Side-chain edits at the interface of a nanobody with NusB

The target is the transcription antitermination protein NusB from Bacillota: MSRRIARDSAYKLIFEYLFRKERDGFTLDIVCADSNITQADKNYIQTVYDGVIDHFDELVELISSCTTGFNPERIFRPDLAALLLAAYEMKYMDDIPMPVSVSEVLELVKSYSTEKSAAFVNGVLAGVYKKLEA

The starting binder is a nanobody (VHH): EVQLVESGGGLVQPGGSLRLSCAASGRTSSIFLMGWFRQAPGQEREFVALILWRTGGTDYSDSAKGRFTISRDNAKNTVYLQMNSLKPEDTGVYFCAASELSLLGFKYWGQGTQVTVSS

The site is largely helical. Target F15, F19 and Y112 offer aromatic surface, while K12, E16 and D24 supply charge, and a loop-to-helix junction presents F76 and R77. The binder's CDR1 lies against target K12, F15 and Y112, and its CDR2 reaches both E16 and R77. CDR3 meets target D8, S9, K12, T27, V31 and Y112.

All structures are modeled, and every statement about binding is a prediction drawn from those models, not a measurement. Residues are numbered sequentially along each chain, not by an antibody scheme. Each mutant is made from, and compared with, the current lead, initially the starting binder.

With G57Y in CDR2, the binder is predicted to hold the target more loosely. The glycine only grazes target F19, whereas the tyrosine rests against F19 and R20 and hydrogen bonds to R20. Elsewhere, binder E44 gains contact with target E115, but binder T58 loses its backbone hydrogen bond to R77 and binder L101 leaves V31. Accommodating the ring may shift the binder at a cost greater than the local gain.

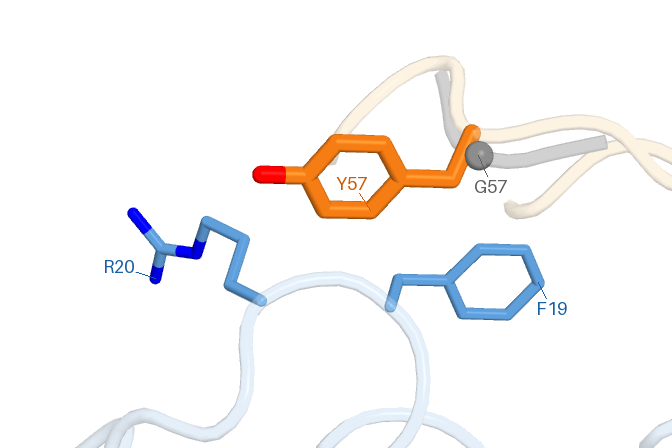
G57Y is shown near target F19 and R20, with the old residue in gray, the new side chain in orange and target residues in blue. In every panel, a dashed line is a polar contact in that particular model; the discussion ignores those that don't recur across predictions.

The predicted effect of D59G, in CDR2, on binding is strongly negative. The aspartate lies against target F76 and R77, forms a salt bridge with R77 and hydrogen bonds to its backbone. Glycine keeps only a faint contact with F76. The binder also loses the T58 backbone bond to target R77 and the L101 contact with target T27. A carboxylate that engages both the charge and the backbone of R77 appears to be an important anchor.

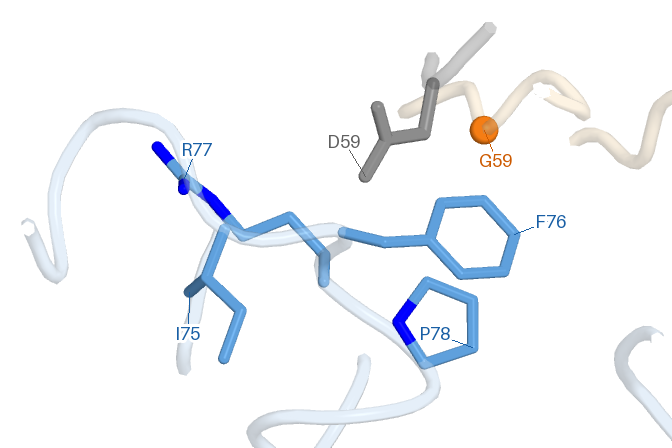
D59G is shown with target I75, F76, R77 and P78.

Judged against the current lead, the CDR2 mutant R54H has a looser predicted hold on the target. Arginine forms salt bridges with target E16 and D24 and leans on F26, while histidine makes no lasting contact. Being shorter and mostly neutral, histidine probably can neither reach nor complement this acidic patch.

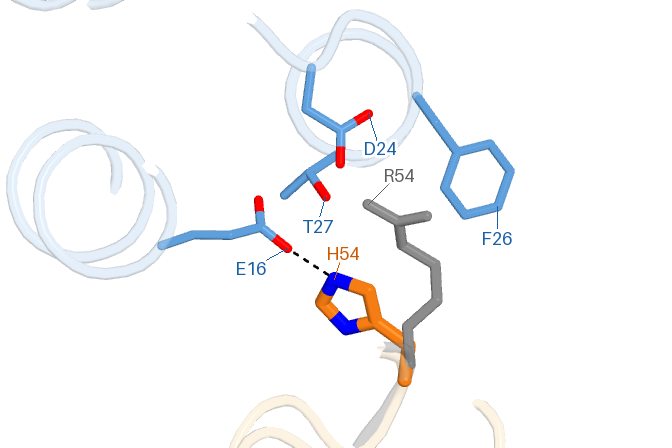
R54H is shown with target E16, D24, F26 and T27.

Swapped into the current lead, L101Q in CDR3 impairs predicted binding. Leucine sits against target K12, T27 and V31, and its backbone hydrogen bonds to S9 and K12. Glutamine retains only the backbone bond to K12. Its polar amide seems a poor match for a surface of methyl groups and the hydrocarbon part of a lysine.

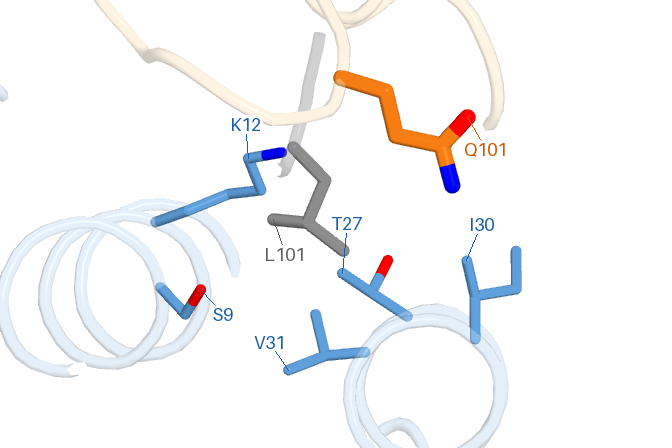
L101Q is shown with target S9, K12, T27, I30 and V31.

Carrying T58S in CDR2, the binder is expected to bind the target more readily. The threonine's backbone hydrogen bond to target R77 is lost, and serine merely brushes F19 and R77, but binder R54 gains a hydrogen bond to target T27. Removing the methyl branch may let the loop settle differently, although the contacts at position 58 do not themselves explain the gain. This mutant becomes the current lead.

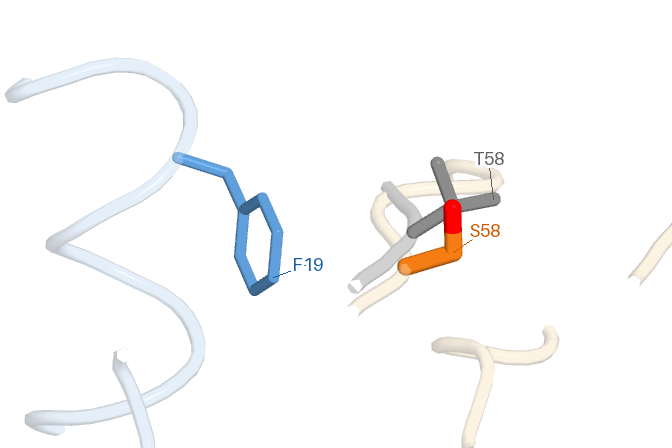
T58S is shown with target F19.

R54I, in CDR2, is predicted to be a setback. Isoleucine finds no stable partner, giving up the salt bridges to target E16 and D24, the contact with F26 and the hydrogen bond to T27. Relief from the nearby positive charge of target R20 apparently does not compensate. Together with R54H, this suggests that the position needs both length and positive charge.

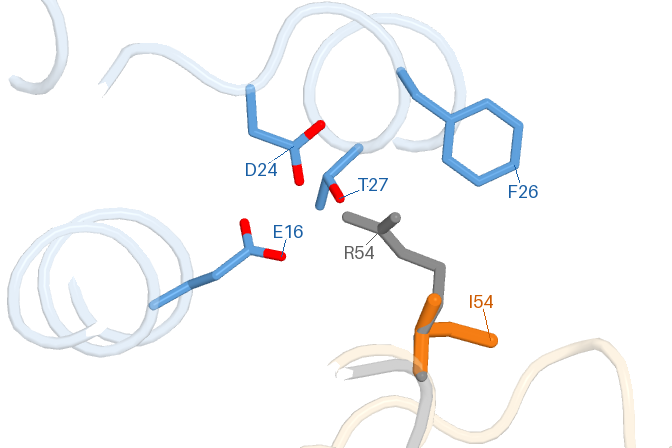
R54I is shown with target E16, D24, F26 and T27.

Once L50Y is introduced in CDR2, the modeled binder grips the target more loosely. Leucine contacts target F15, whereas tyrosine instead meets P78 and hydrogen bonds to the backbone of Y112. Target T27 gains contact with binder F32 but loses its bond to binder R54. Nonpolar cover on F15 may be worth more than the contacts that the longer ring finds.

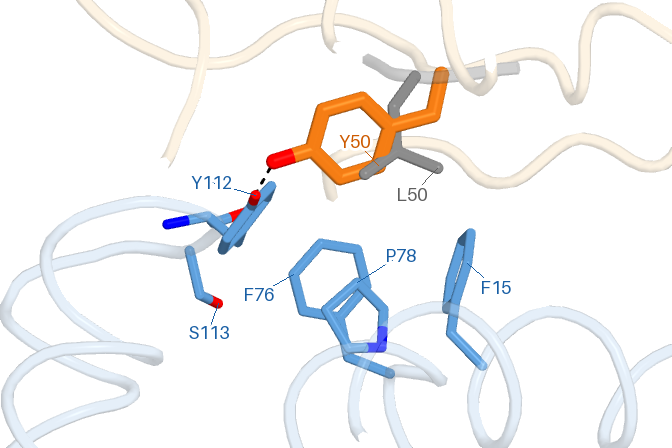
L50Y is shown with target F15, F76, P78, Y112 and S113.

The computed effect of the CDR3 edit L101S on binding is negative. Leucine's packing against target K12, T27 and V31 and its backbone bond to S9 give way to glancing contacts with these residues and I30. Serine, like glutamine, is polar, so both results point to a need for nonpolar bulk here.

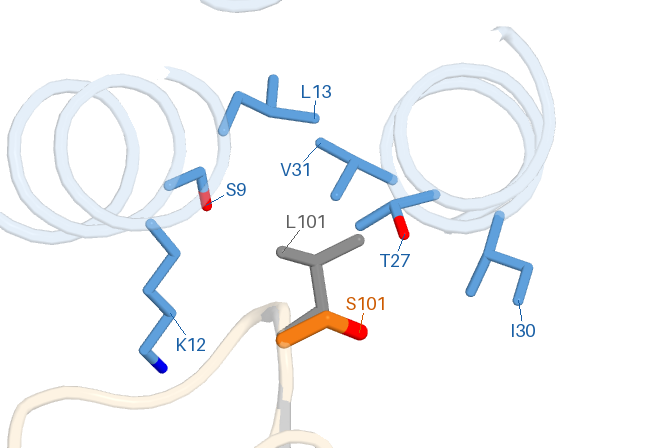
L101S is shown with target S9, K12, L13, T27, I30 and V31.

Relative to the current lead, the mutant combining F32E in CDR1 with S58E in CDR2 has a far looser predicted hold. Beforehand, binder F32 lies against target K12 and E16, and S58 skims F19 and R77. The mutant cannot be placed reliably on the target, so its contacts are unknown. Replacing a ring with a negative charge beside target E16 is plausibly unfavorable, but the effects of the two edits cannot be separated.

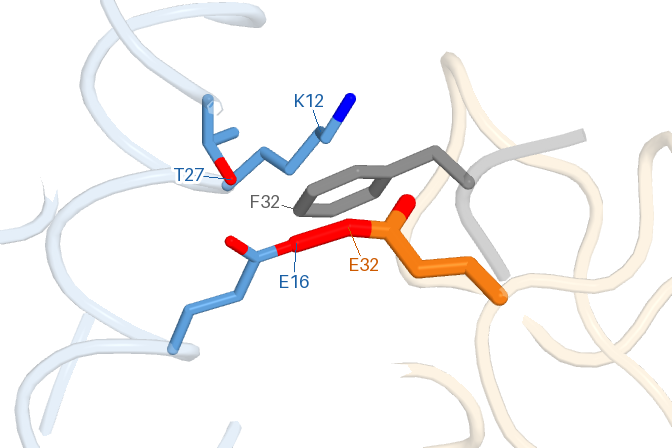
F32E is shown with target K12, E16 and T27.

Introduced together into the current lead, L33M in CDR1 and L104H in CDR3 boost predicted binding. Methionine keeps the leucine's contacts with target F15 and Y112. At position 104, packing against target R4, I5 and D8 is exchanged for hydrogen bonds to D8 and S111. Histidine can both donate and accept hydrogen bonds, which may suit this polar patch, but flexible methionine could also fit the aromatic surface better. Neither edit is tested alone, and both are carried forward alongside T58S.

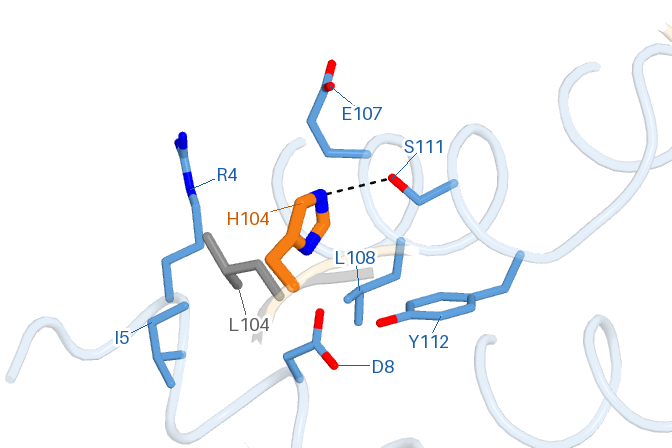
L104H is shown with target R4, I5, D8, E107, L108, S111 and Y112.

Bearing G57R and S58G in CDR2, the binder is expected to bind less readily. Position 58 stays in marginal contact with target F19 and R77. Where G57 only grazed F19, arginine lies against F19 and R20, bringing its positive charge close to that of R20. Repulsion or a more flexible backbone at 58 may contribute. Because neutral tyrosine is also disfavored at 57, bulk itself may be the shared problem.

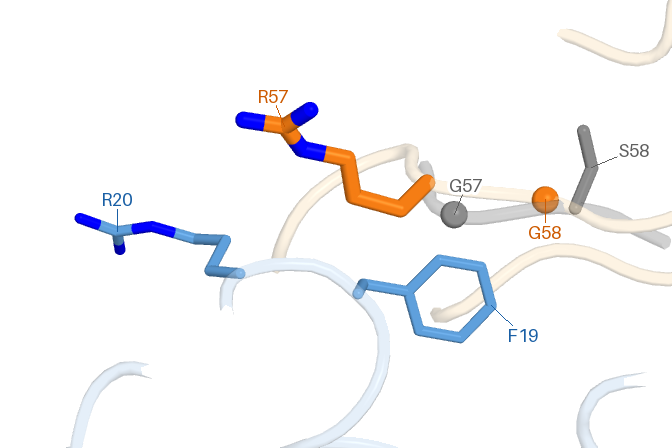
G57R and S58G are shown with target F19 and R20.

G105S, in CDR3, is predicted to be a major setback. The backbone hydrogen bond to target Y112 persists, but neighboring binder H104 loses its bond to target D8, and binder R54 sits near the like charge of target R20. Glycine permits backbone angles and close approaches that other residues resist, so even a small side chain may distort this loop.

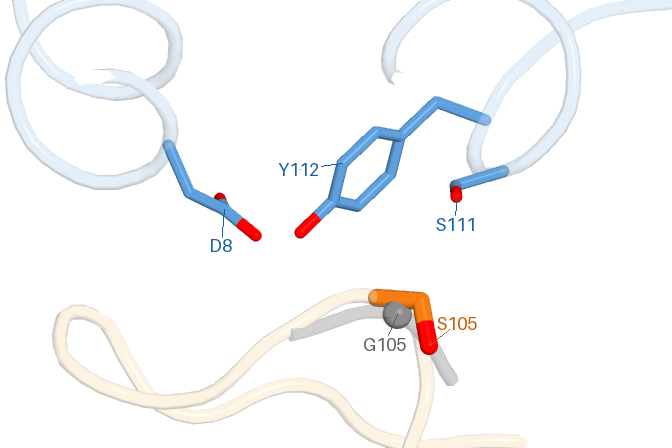
G105S is shown with target D8, S111 and Y112.

With F106Y in CDR3, the binder is predicted to bind the target more tightly. Both rings rest on target Y112, and the added hydroxyl shows no hydrogen bond to the target. Binder F32, however, gains contact with target F15, so the benefit may come indirectly from a small change in seating. The edit is kept in the current lead.

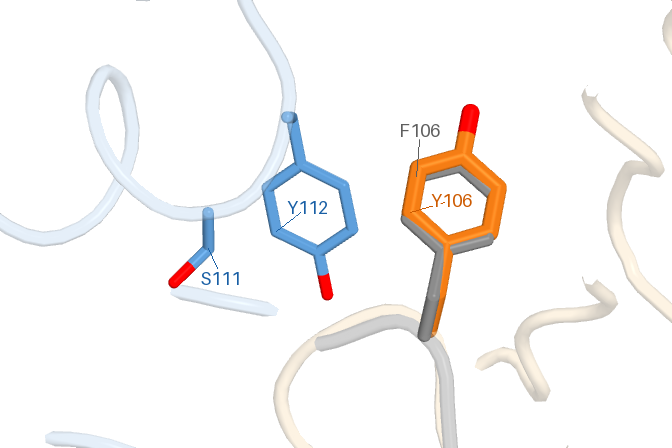
F106Y is shown with target S111 and Y112.

The predicted effect of pairing F32G with M33I, both in CDR1, is negative. Glycine gives up the phenylalanine's contacts with target K12, F15 and E16, while isoleucine keeps F15 and Y112 and adds K12. Binder T55, D59 and S99 gain contacts with target E16, P78 and K12, respectively, but binder L101 loses both its packing and its backbone bond to K12. Loss of the ring is a plausible cause, though neither edit is isolated.

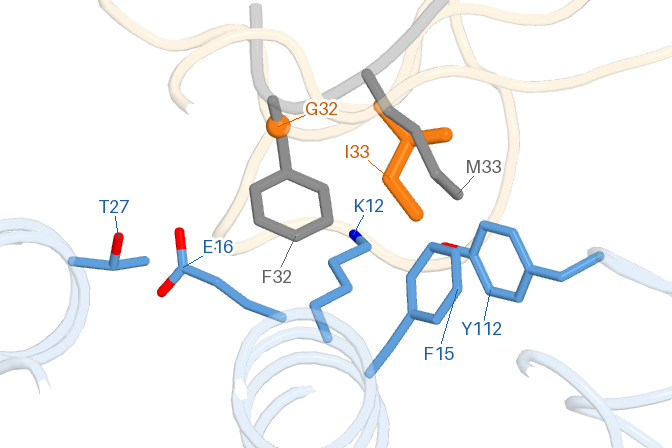
M33I and F32G are shown with target K12, F15, E16, T27 and Y112.

Compared with the current lead, the mutant with D59A in CDR2 and Y106H in CDR3 has a much looser predicted hold. Alanine touches target F76 and P78 but loses the salt bridge and hydrogen bond to R77, and histidine does not maintain the contact with target Y112. Binder F32 also leaves target F15, and binder L101 loses its backbone bond to K12 and its contact with I30. The result agrees with D59G, but the share due to Y106H is unknown.

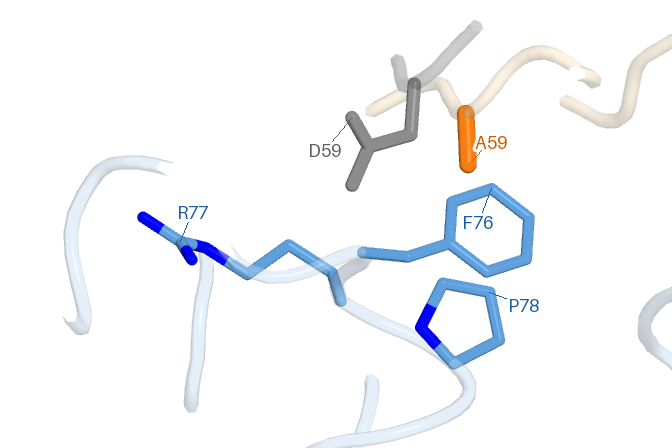
D59A is shown with target F76, R77 and P78.

The best design overall carries L33M, T58S, L104H and F106Y. It is predicted to bind far better than the starting binder, and its interface is modeled with confidence. Its sequence is: EVQLVESGGGLVQPGGSLRLSCAASGRTSSIFMMGWFRQAPGQEREFVALILWRTGGSDYSDSAKGRFTISRDNAKNTVYLQMNSLKPEDTGVYFCAASELSLHGYKYWGQGTQVTVSS

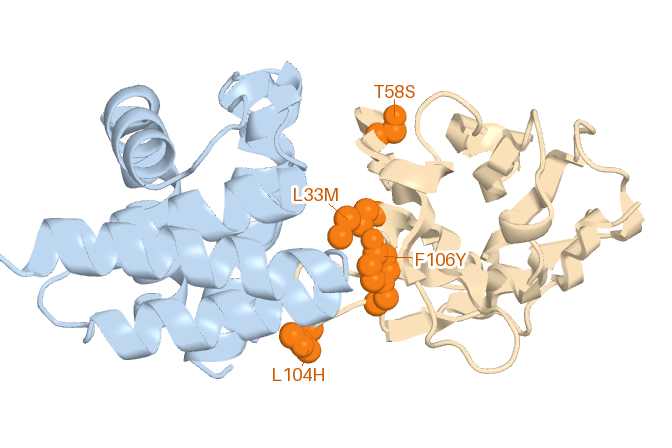
The final complex is shown with the target in pale blue, the binder in pale orange and the side chains that differ from the start as orange spheres.

Against this target, the predictions favor a binder that combines matched charges with nonpolar packing. The charged anchors are an aspartate at binder position 59, facing target R77, and an arginine at 54, reaching E16 and D24. The favored packing comes from leucine at 50 on target F15 and leucine at 101 against K12, T27, I30 and V31. Tyrosine at 106 suits target Y112, and paired edits support phenylalanine at 32 over K12, F15 and E16. Methionine at 33, on the aromatic surface, and histidine at 104, bonded to target D8 and S111, are favored as a pair. Binder F47 and L52 also pack at the interface, and the CDR3 backbone bonds to target S9, K12 and Y112, though the need for these contacts is not tested directly.

The predictions also favor small residues at certain loop positions: glycine at 57 and 105, and serine at 58. They disfavor removing either charged anchor, polar residues at 101, tyrosine at 50, bulk at 57 and, less certainly, loss of the ring at 32. A new contact is not enough to improve predicted binding, particularly when established ones are lost with it.